# Side-chain replacements in a minibinder against a SpoVG family protein

The binder covered a mixed surface on its target, a SpoVG family protein from candidate phyla bacteria. An arginine-bearing pair of strands and their connecting turn formed one part, and a loop running into a helix formed the other.

Target sequence: MISYISEIQIIPVKPKAGIIAFASFVLNKDLFLGSIAVVTRPTGGFRLLYPTHKSGTKNFSIYHPINKKCAQEIENVIIKKFEEVMTHDRYSCYDPS

Starting binder, 88 residues: QLLAKLTAQVIYDKKLGKPTYVFTFILPKNSPKHELQMSLRAKLRNKGYDADVYMDGNKLEVEITSKEFSKKLFKKLEKEVKEFVENQ

Modelled complex:
């Protein structure tokens, strides 16, 4: 089964603890997945941090991609959109329409 | 259940120009594999590594990207990851 990823939204934020944006998308037109942090990689570039819930001294995953194909597909499209948003924000403020 | 088997290799990604240390384990059927995936990734990232962890059935794949190849680091990571997985 091939994953279908749509309605990607990127919300840039003031950099804090490596986090520079939050992302969300819709999976297979059925599941909204939000609260994904876009962070810098230690070796350069960007990676995703999926949401967790802290309870006491432990962190629990809320959700995360399991296999490499799905994980890479989500990462690739989100980071592509992130880079477009960062470039577009510099030039998209002028729209007379 | 079958014992976890470890294979270890280094892949050099031409597009990124960076070595990636890859460790693959076959986990027992009763393993808490989704919790292990998250906890191992978090542990490695908290140590400052550029780490990703994936599952395919009971096959756990750990990928750590480094700016340059170090055989010493490769051996250290192999031991560290294996110990984490075996202590679950």
């Amino acid at each position: 089964m091939i994953s279908y990823i749509s309605e990607i939204q990127i919300i840039p934020v003031k950099p804090k603890a490596g986090i520079i944006a939050f992302a969300s998308f819709v999976l297979n037109k059925d599941l909204f997945l939000g609260s994904i942090a876009v962070v810098t990689r230690p070796t350069g570039g960007f990676r995703l941090l999926y949401p967790t819930h802290k309870s006491g001294t432990k962190n629990f995953s809320i959700y995360h991609p399991i296999n490499k194909k799905c994980a890479q597909e989500i990462e690739n499209v989100i980071i592509k959109k992130f880079e477009e948003v960062m470039t577009h924000d510099r030039y998209s403020c002028y729209d007379p329409s | 259940q079958l014992l976890a088997k470890l294979t270890a290799q280094v892949i050099y990604d031409k597009k990124l120009g960076k070595p990636t240390y890859v460790f693959t384990f076959i986990l027992p059927k009763n393993s808490p594999k989704h919790e292990l995936q998250m906890s191992l990734r978090a542990k490695l990232r908290n140590k400052g590594y550029d780490a990703d962890v994936y599952m395919d059935g009971n096959k756990l794949e750990v990928e750590i990207t480094s700016k340059e190849f170090s055989k010493k680091l490769f051996k250290k990571l192999e031991k560290e990851v294996k110990e984490f997985v075996e202590n679950q």

The binder's first helix and third strand met the target's His64, Pro65 and Ile66 loop, while its acidic side chains faced the target's Arg41, Arg47 and Lys68. All structures were predicted, and every effect described here rests on a model's score for the interface, with no experiment behind it. Each candidate was compared with the parent sequence, the best design up to that point. The replacements named in the headings are all in the binder.

## Asp50 to Ser, Asp52 to Asn and Glu61 to Phe

This candidate came out far behind in the prediction, and could not be placed reliably on the target. In the parent sequence, the binder's loop residue Asp50 formed salt bridges with the target's Arg41 and Arg47, and Asp52, on the third strand, also paired with that Arg41. Neutral replacements probably left the arginines without partners. Binder Glu61 had only grazed target Lys68.

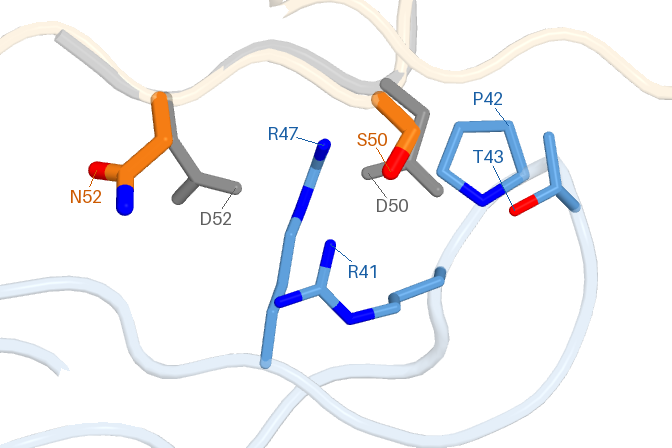
Asp50 to Ser and Asp52 to Asn, laid onto the parent's pose by target Arg41, Pro42, Thr43 and Arg47, with old side chains gray, new ones orange and target residues blue. The close-ups each come from a single predicted structure, whose polar contacts are dashed; the description keeps to bonds found in a majority of the models.

## Gln37 to Phe, Tyr49 to Asp and Lys67 to Ser

By the score, this combination was greatly inferior, and its position was uncertain. Gln37, on the binder's first helix, had hydrogen-bonded to target His64 and the backbone of Pro65 and Ile66, which a phenyl ring cannot do. The binder's Tyr49 had bonded to target Arg47 through its backbone, and its Lys67 had rested against target Thr43, so the cause may have been shared.

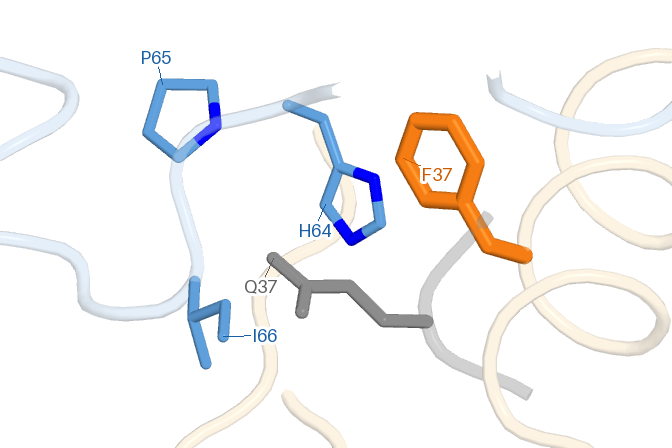
Gln37 to Phe beside target His64, Pro65 and Ile66.

## Arg45 to Thr, Asp50 to Thr and Lys67 to Trp

The candidate fell far behind in the prediction, with no dependable binding mode. Binder Arg45 had lain against target Arg47, despite their like charges, and hydrogen-bonded to the backbone of target Leu48. Threonine is probably too short for that bond, and at position 50 it lacks the charge to pair with arginines. The effect of the bulky tryptophan could not be separated.

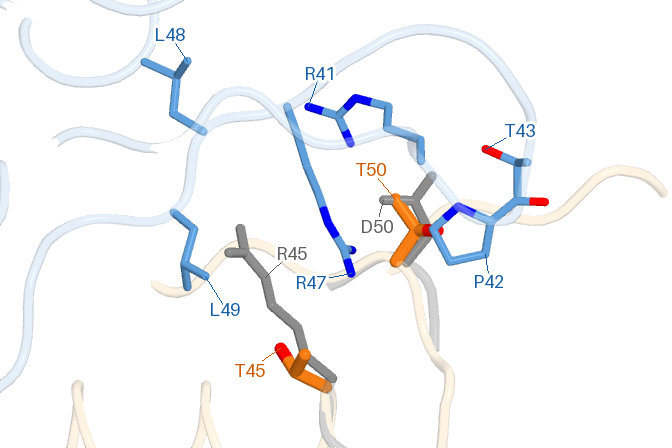
Asp50 to Thr and Arg45 to Thr, laid onto the parent's pose near target Arg41, Pro42, Thr43, Arg47, Leu48 and Leu49.

## Arg41 to Asn, Arg45 to Lys and Asp52 to Asn

These replacements were inferior by the score. The binder's Lys45 still sat against positively charged target Arg47 and touched Leu49, but lacked the bond to the Leu48 backbone. Binder Asn52 gave up the salt bridge to target Arg41, and either loss could have mattered. The binder's own residue 41 lost a marginal contact with target His64, and its Lys67 left target Thr43.

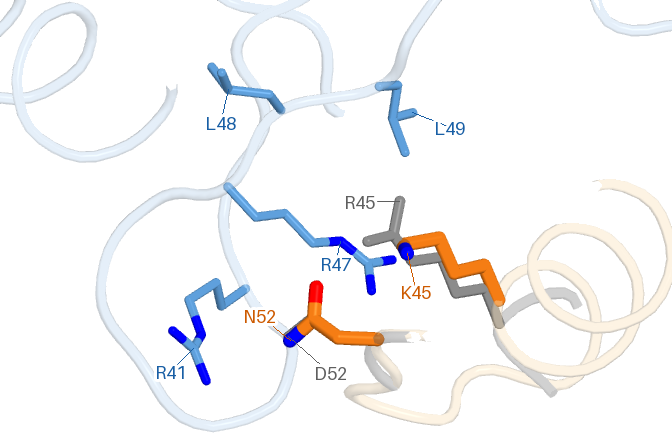
Arg45 to Lys and Asp52 to Asn with target Arg41, Arg47, Leu48 and Leu49.

## Asp50 to Glu, Tyr54 to Asn and Met55 to Leu

The prediction put this candidate far behind and gave it no trustworthy orientation. Glutamate kept the charge of binder Asp50, but its extra length may have spoiled the fit, including a hydrogen bond to target Thr43. On the third strand, asparagine removed the ring that had covered the target's Asn67, Lys68 and Ala71, while leucine altered a side chain touching target Ile66.

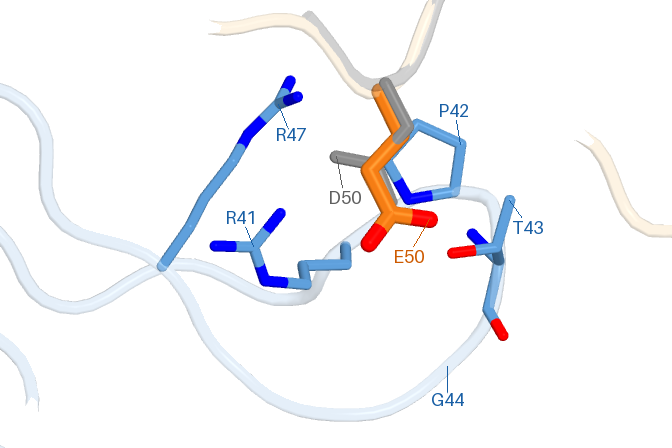
Asp50 to Glu, laid onto the parent's pose among target Arg41, Pro42, Thr43, Gly44 and Arg47.

## Lys18 to Gln, Met38 to Ser and Tyr54 to Glu

This set was inferior by a wide margin, and the model did not settle on a complex. Lys18, on the binder's second strand, had bonded to the backbone of target Thr43, and helical Met38 had leaned on target Phe60 and Ser61. Serine and glutamate presumably offered too little nonpolar surface in place of methionine and tyrosine.

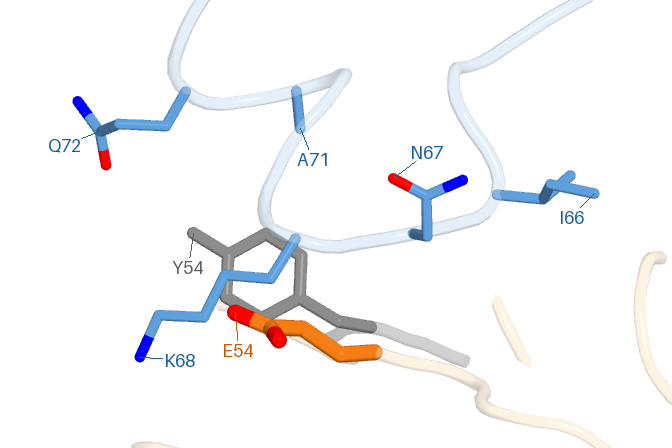
Tyr54 to Glu near target Ile66, Asn67, Lys68, Ala71 and Gln72.

## Asp52 to Gln, Met55 to Leu and Glu63 to Gln

The score ranked this candidate as far inferior. Binder Leu55 preserved both the backbone hydrogen bond and the packing with target Ile66. The glutamines, however, lost the salt bridges to target Arg41 and Lys68, a likely cost that a new bridge from binder Glu61 to Lys68 did not offset. Also gone were the binder's Gln37 packing against Ile66, its Arg45 bond to Leu48 and its Lys67 contact with Thr43.

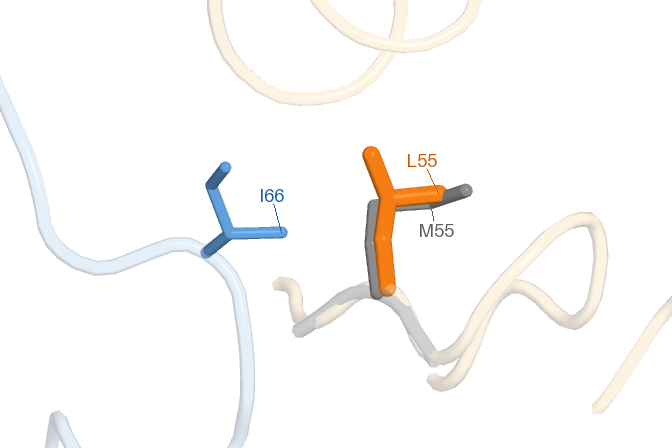
Met55 to Leu against target Ile66.

## Ala51 to Arg, Asp52 to Ile and Lys67 to Met

This candidate finished far behind in the prediction, without a credible placement. Binder Ala51 had just brushed target Arg47, so arginine there would bring like charges together, while isoleucine next door removed a partner for target Arg41. Both plausibly worked against this basic patch, and the methionine's part was unknown.

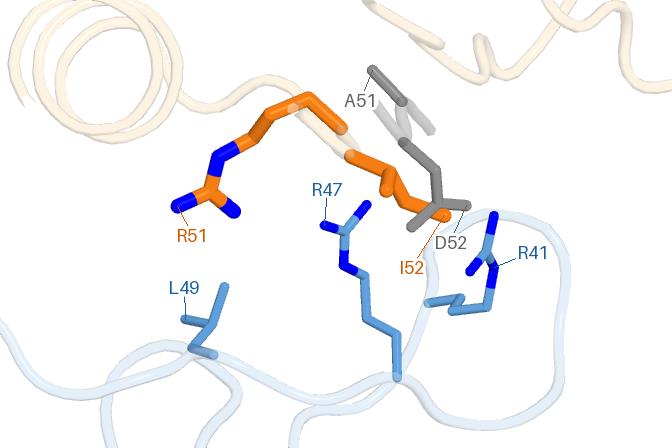
Asp52 to Ile and Ala51 to Arg facing target Arg41, Arg47 and Leu49.

## Asp52 to Ser, Met55 to Ala and Glu61 to Asp

The candidate came out behind in the prediction. Binder Ser52 lost the bridge to target Arg41, and Asp61 made no lasting contact. Ala55 stopped packing against target Ile66 but kept the backbone hydrogen bond, and the binder's Asp56 and Glu63 settled against target Asn67 and Lys68, respectively. The missing charge at position 52 was again a reasonable suspect.

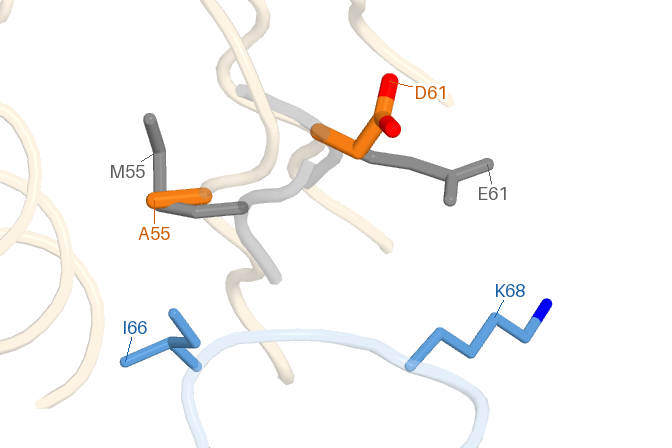
Met55 to Ala and Glu61 to Asp with target Ile66 and Lys68.

## Gln37 to His, Arg45 to Pro and Glu63 to Pro

By the score this candidate was much inferior, and its docking was unresolved. Proline lacks a backbone NH and may have distorted both the binder's first helix and its fourth strand, where it also removed the partner of target Lys68. Histidine might not reproduce glutamine's hydrogen bonds to the target loop.

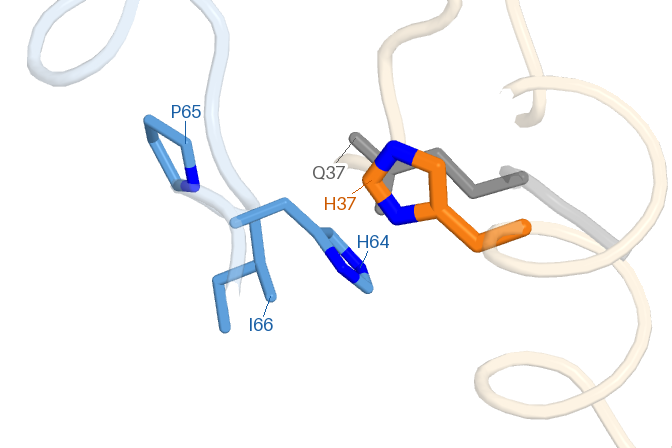
Gln37 to His at target His64, Pro65 and Ile66.

## His34 to Arg, Tyr54 to Gln and Glu63 to Asp

These replacements left the candidate far behind in the prediction, with no reliable pose. The binder lost the His34 ring from target Ile66 and the Tyr54 ring from the start of the target helix, both probably useful packing surfaces. Aspartate retained the charge of Glu63, but had less reach toward target Lys68.

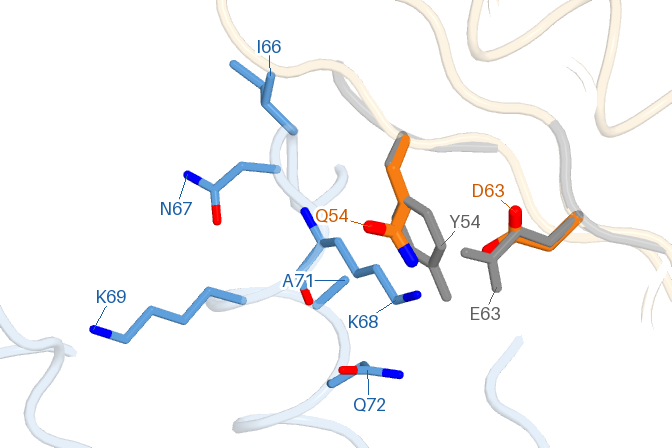
Tyr54 to Gln and Glu63 to Asp, laid onto the parent's pose by target Ile66, Asn67, Lys68, Lys69, Ala71 and Gln72.

## Tyr54 to Glu, Met55 to Phe and Lys67 to Glu

This combination proved greatly inferior by the score and could not be positioned with confidence. A carboxylate near target Lys68 might seem attractive, but it would poorly replace the broad face of binder Tyr54. Phenylalanine may also have crowded target Ile66, and the charge reversal beside target Thr43 was not tested alone.

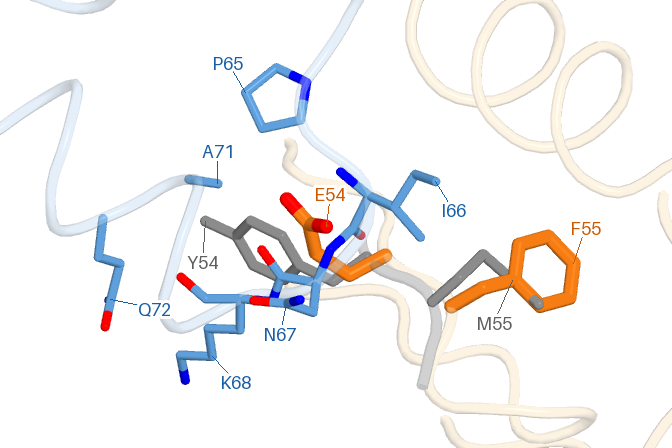
Tyr54 to Glu and Met55 to Phe, laid onto the parent's pose near target Pro65, Ile66, Asn67, Lys68, Ala71 and Gln72.

## His34 to Asn, Gly48 to Ser and Lys67 to Ser

The prediction placed this candidate far behind. Binder Asn34 still lay against target Ile66, Ser48 skimmed target Pro42 as glycine had, and Ser67 kept only a faint touch on target Thr43. Such small contact changes did not explain so large a drop.

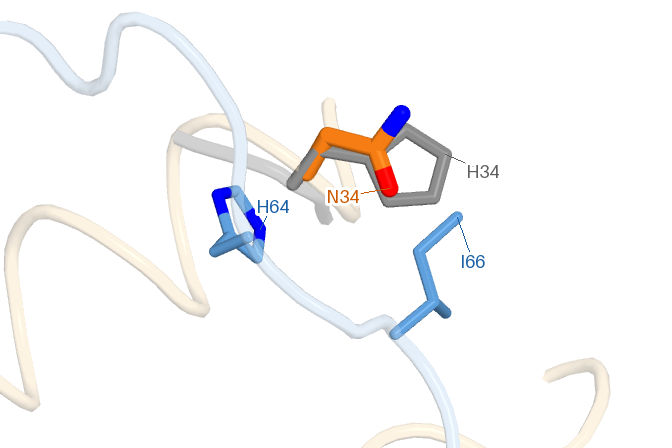
His34 to Asn beside target His64 and Ile66.

## Arg41 to Met, Met55 to Ala and Lys67 to Leu

This candidate came out ahead in the prediction and became the parent sequence. Binder Met41 made no steady contact, Ala55 kept the backbone bond to target Ile66, and Leu67 took over the packing against target Thr43. The binder's Met38, Asp56 and Glu63 gained packing against target His64, Asn67 and Lys68, respectively, although its Gln37 lost packing against His64 and its contacts with Ile66.

Removing two positive charges may have suited this basic surface, but no single replacement could be credited. Ala55 had already appeared in an inferior candidate, which suggests that its partners mattered.

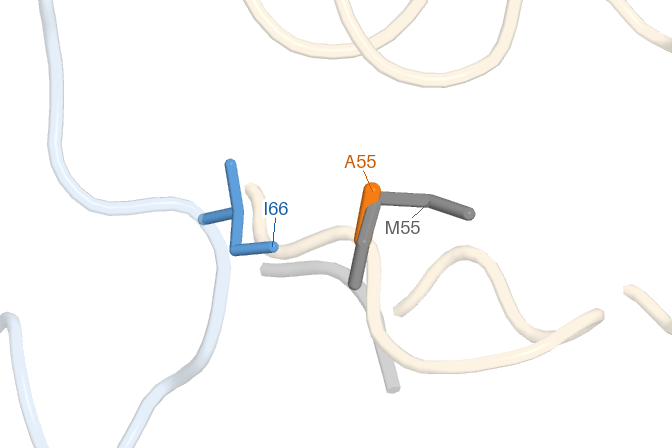
Met55 to Ala next to target Ile66.

## Val10 to Ala, Thr20 to Val and His34 to Tyr

Superior by the score, this candidate became the next parent sequence. Binder Tyr34 lay against target Ile66 as histidine had, and Gln37 regained its hydrogen bond to the Ile66 backbone. The larger ring may have seated the helix better. Positions 10 and 20, on the binder's first two strands, had no steady target contact but could have acted through the fold.

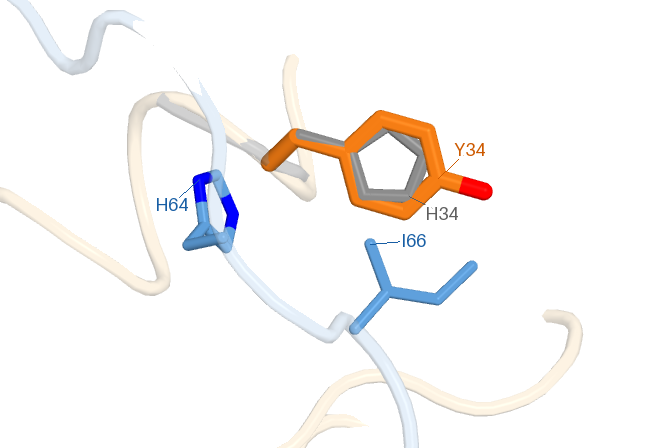
His34 to Tyr with target His64 and Ile66.

## Lys18 to Gln, Met38 to Phe and Asp56 to Ile

This candidate was inferior to the new parent by the score. Binder Phe38 traded target His64 for Thr52, Asn59, Phe60 and Ser61, and the backbone of binder Tyr34 gained a bond to His64. Gln18 kept the bond to the target's Thr43 backbone but lost lysine's side-chain bond and packing there, which may have outweighed those additions. Position 56 had no lasting contact before or after.

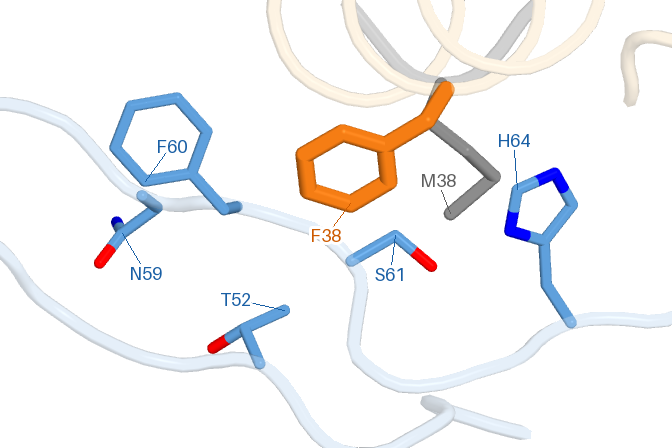
Met38 to Phe among target Thr52, Asn59, Phe60, Ser61 and His64.

## Gln37 to Arg, Ala51 to Leu and Ala55 to Ser

The candidate trailed far behind in the prediction. Binder Arg37 merely rested on target His64, without glutamine's hydrogen bonds, and binder Lys18 lost hold of target Thr43. Those losses probably dominated, despite new bonds from the binder's Leu51 backbone to target Arg47 and from its Ser55 to the target's Ile66 backbone. A new salt bridge between binder Lys15 and target Glu83 did not compensate either.

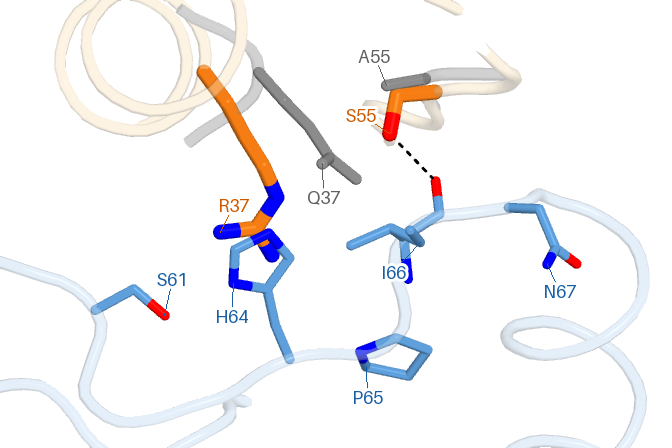
Gln37 to Arg and Ala55 to Ser near target Ser61, His64, Pro65, Ile66 and Asn67.

## Lys18 to Tyr, Ala55 to His and Ser66 to Leu

By the score, this set was far inferior. Binder Tyr18 touched target Thr43 but made none of lysine's hydrogen bonds, the most visible loss. His55 kept the backbone bond and added packing against target Ile66, while the binder's Leu66, like serine, scarcely reached Thr43.

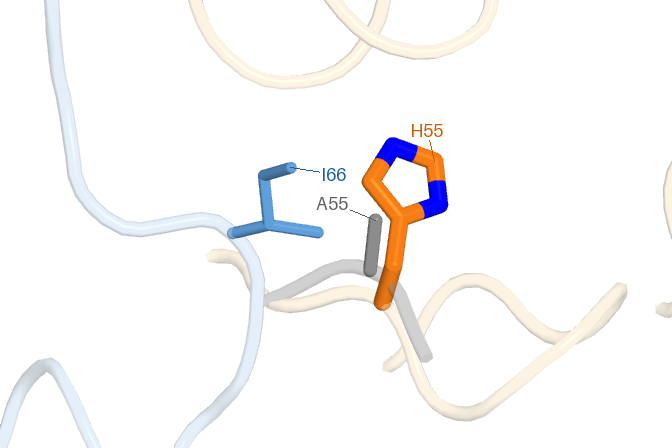
Ala55 to His against target Ile66.

## The resulting design

The best design carried Val10 to Ala, Thr20 to Val, His34 to Tyr, Arg41 to Met, Met55 to Ala and Lys67 to Leu. It was far superior to the start by the score, and its interface was predicted with confidence.

Final sequence: QLLAKLTAQAIYDKKLGKPVYVFTFILPKNSPKYELQMSLMAKLRNKGYDADVYADGNKLEVEITSLEFSKKLFKKLEKEVKEFVENQ

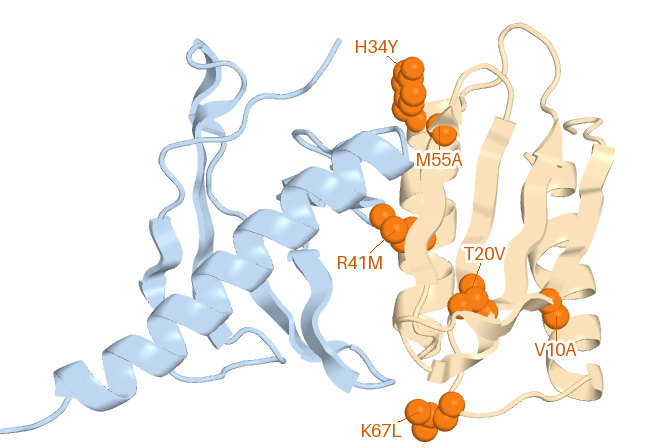
The whole final complex, with the target pale blue, the binder pale orange and side chains that differ from the start as orange spheres.

## What this target wants from a binder

The predictions favored acidic partners for the target's basic residues: binder Asp50 for Arg41 and Arg47, Asp52 for Arg41, Glu63 for Lys68 and, in the final model, Glu35 for Lys58. Around target Thr43, they favored hydrogen bonds from the binder's Lys18 and Asp50, with packing from its Thr65 and Leu67.

Along the target's His64 to Ile66 loop, the preferred binder offered the amide of Gln37, flanked by aromatic Tyr34 and flexible Met38. Its position 55 bonded through the backbone, so alanine sufficed, while the Tyr54 ring covered target Asn67, Lys68 and Ala71.

The predictions argued against neutralizing the acids at binder positions 50, 52 and 63, exchanging Tyr54 for a smaller polar residue, putting proline in the helix or strands, or giving up the hydrogen bonds of Lys18 and Gln37 for extra bulk. Because replacements always came in groups, these preferences remain inferences.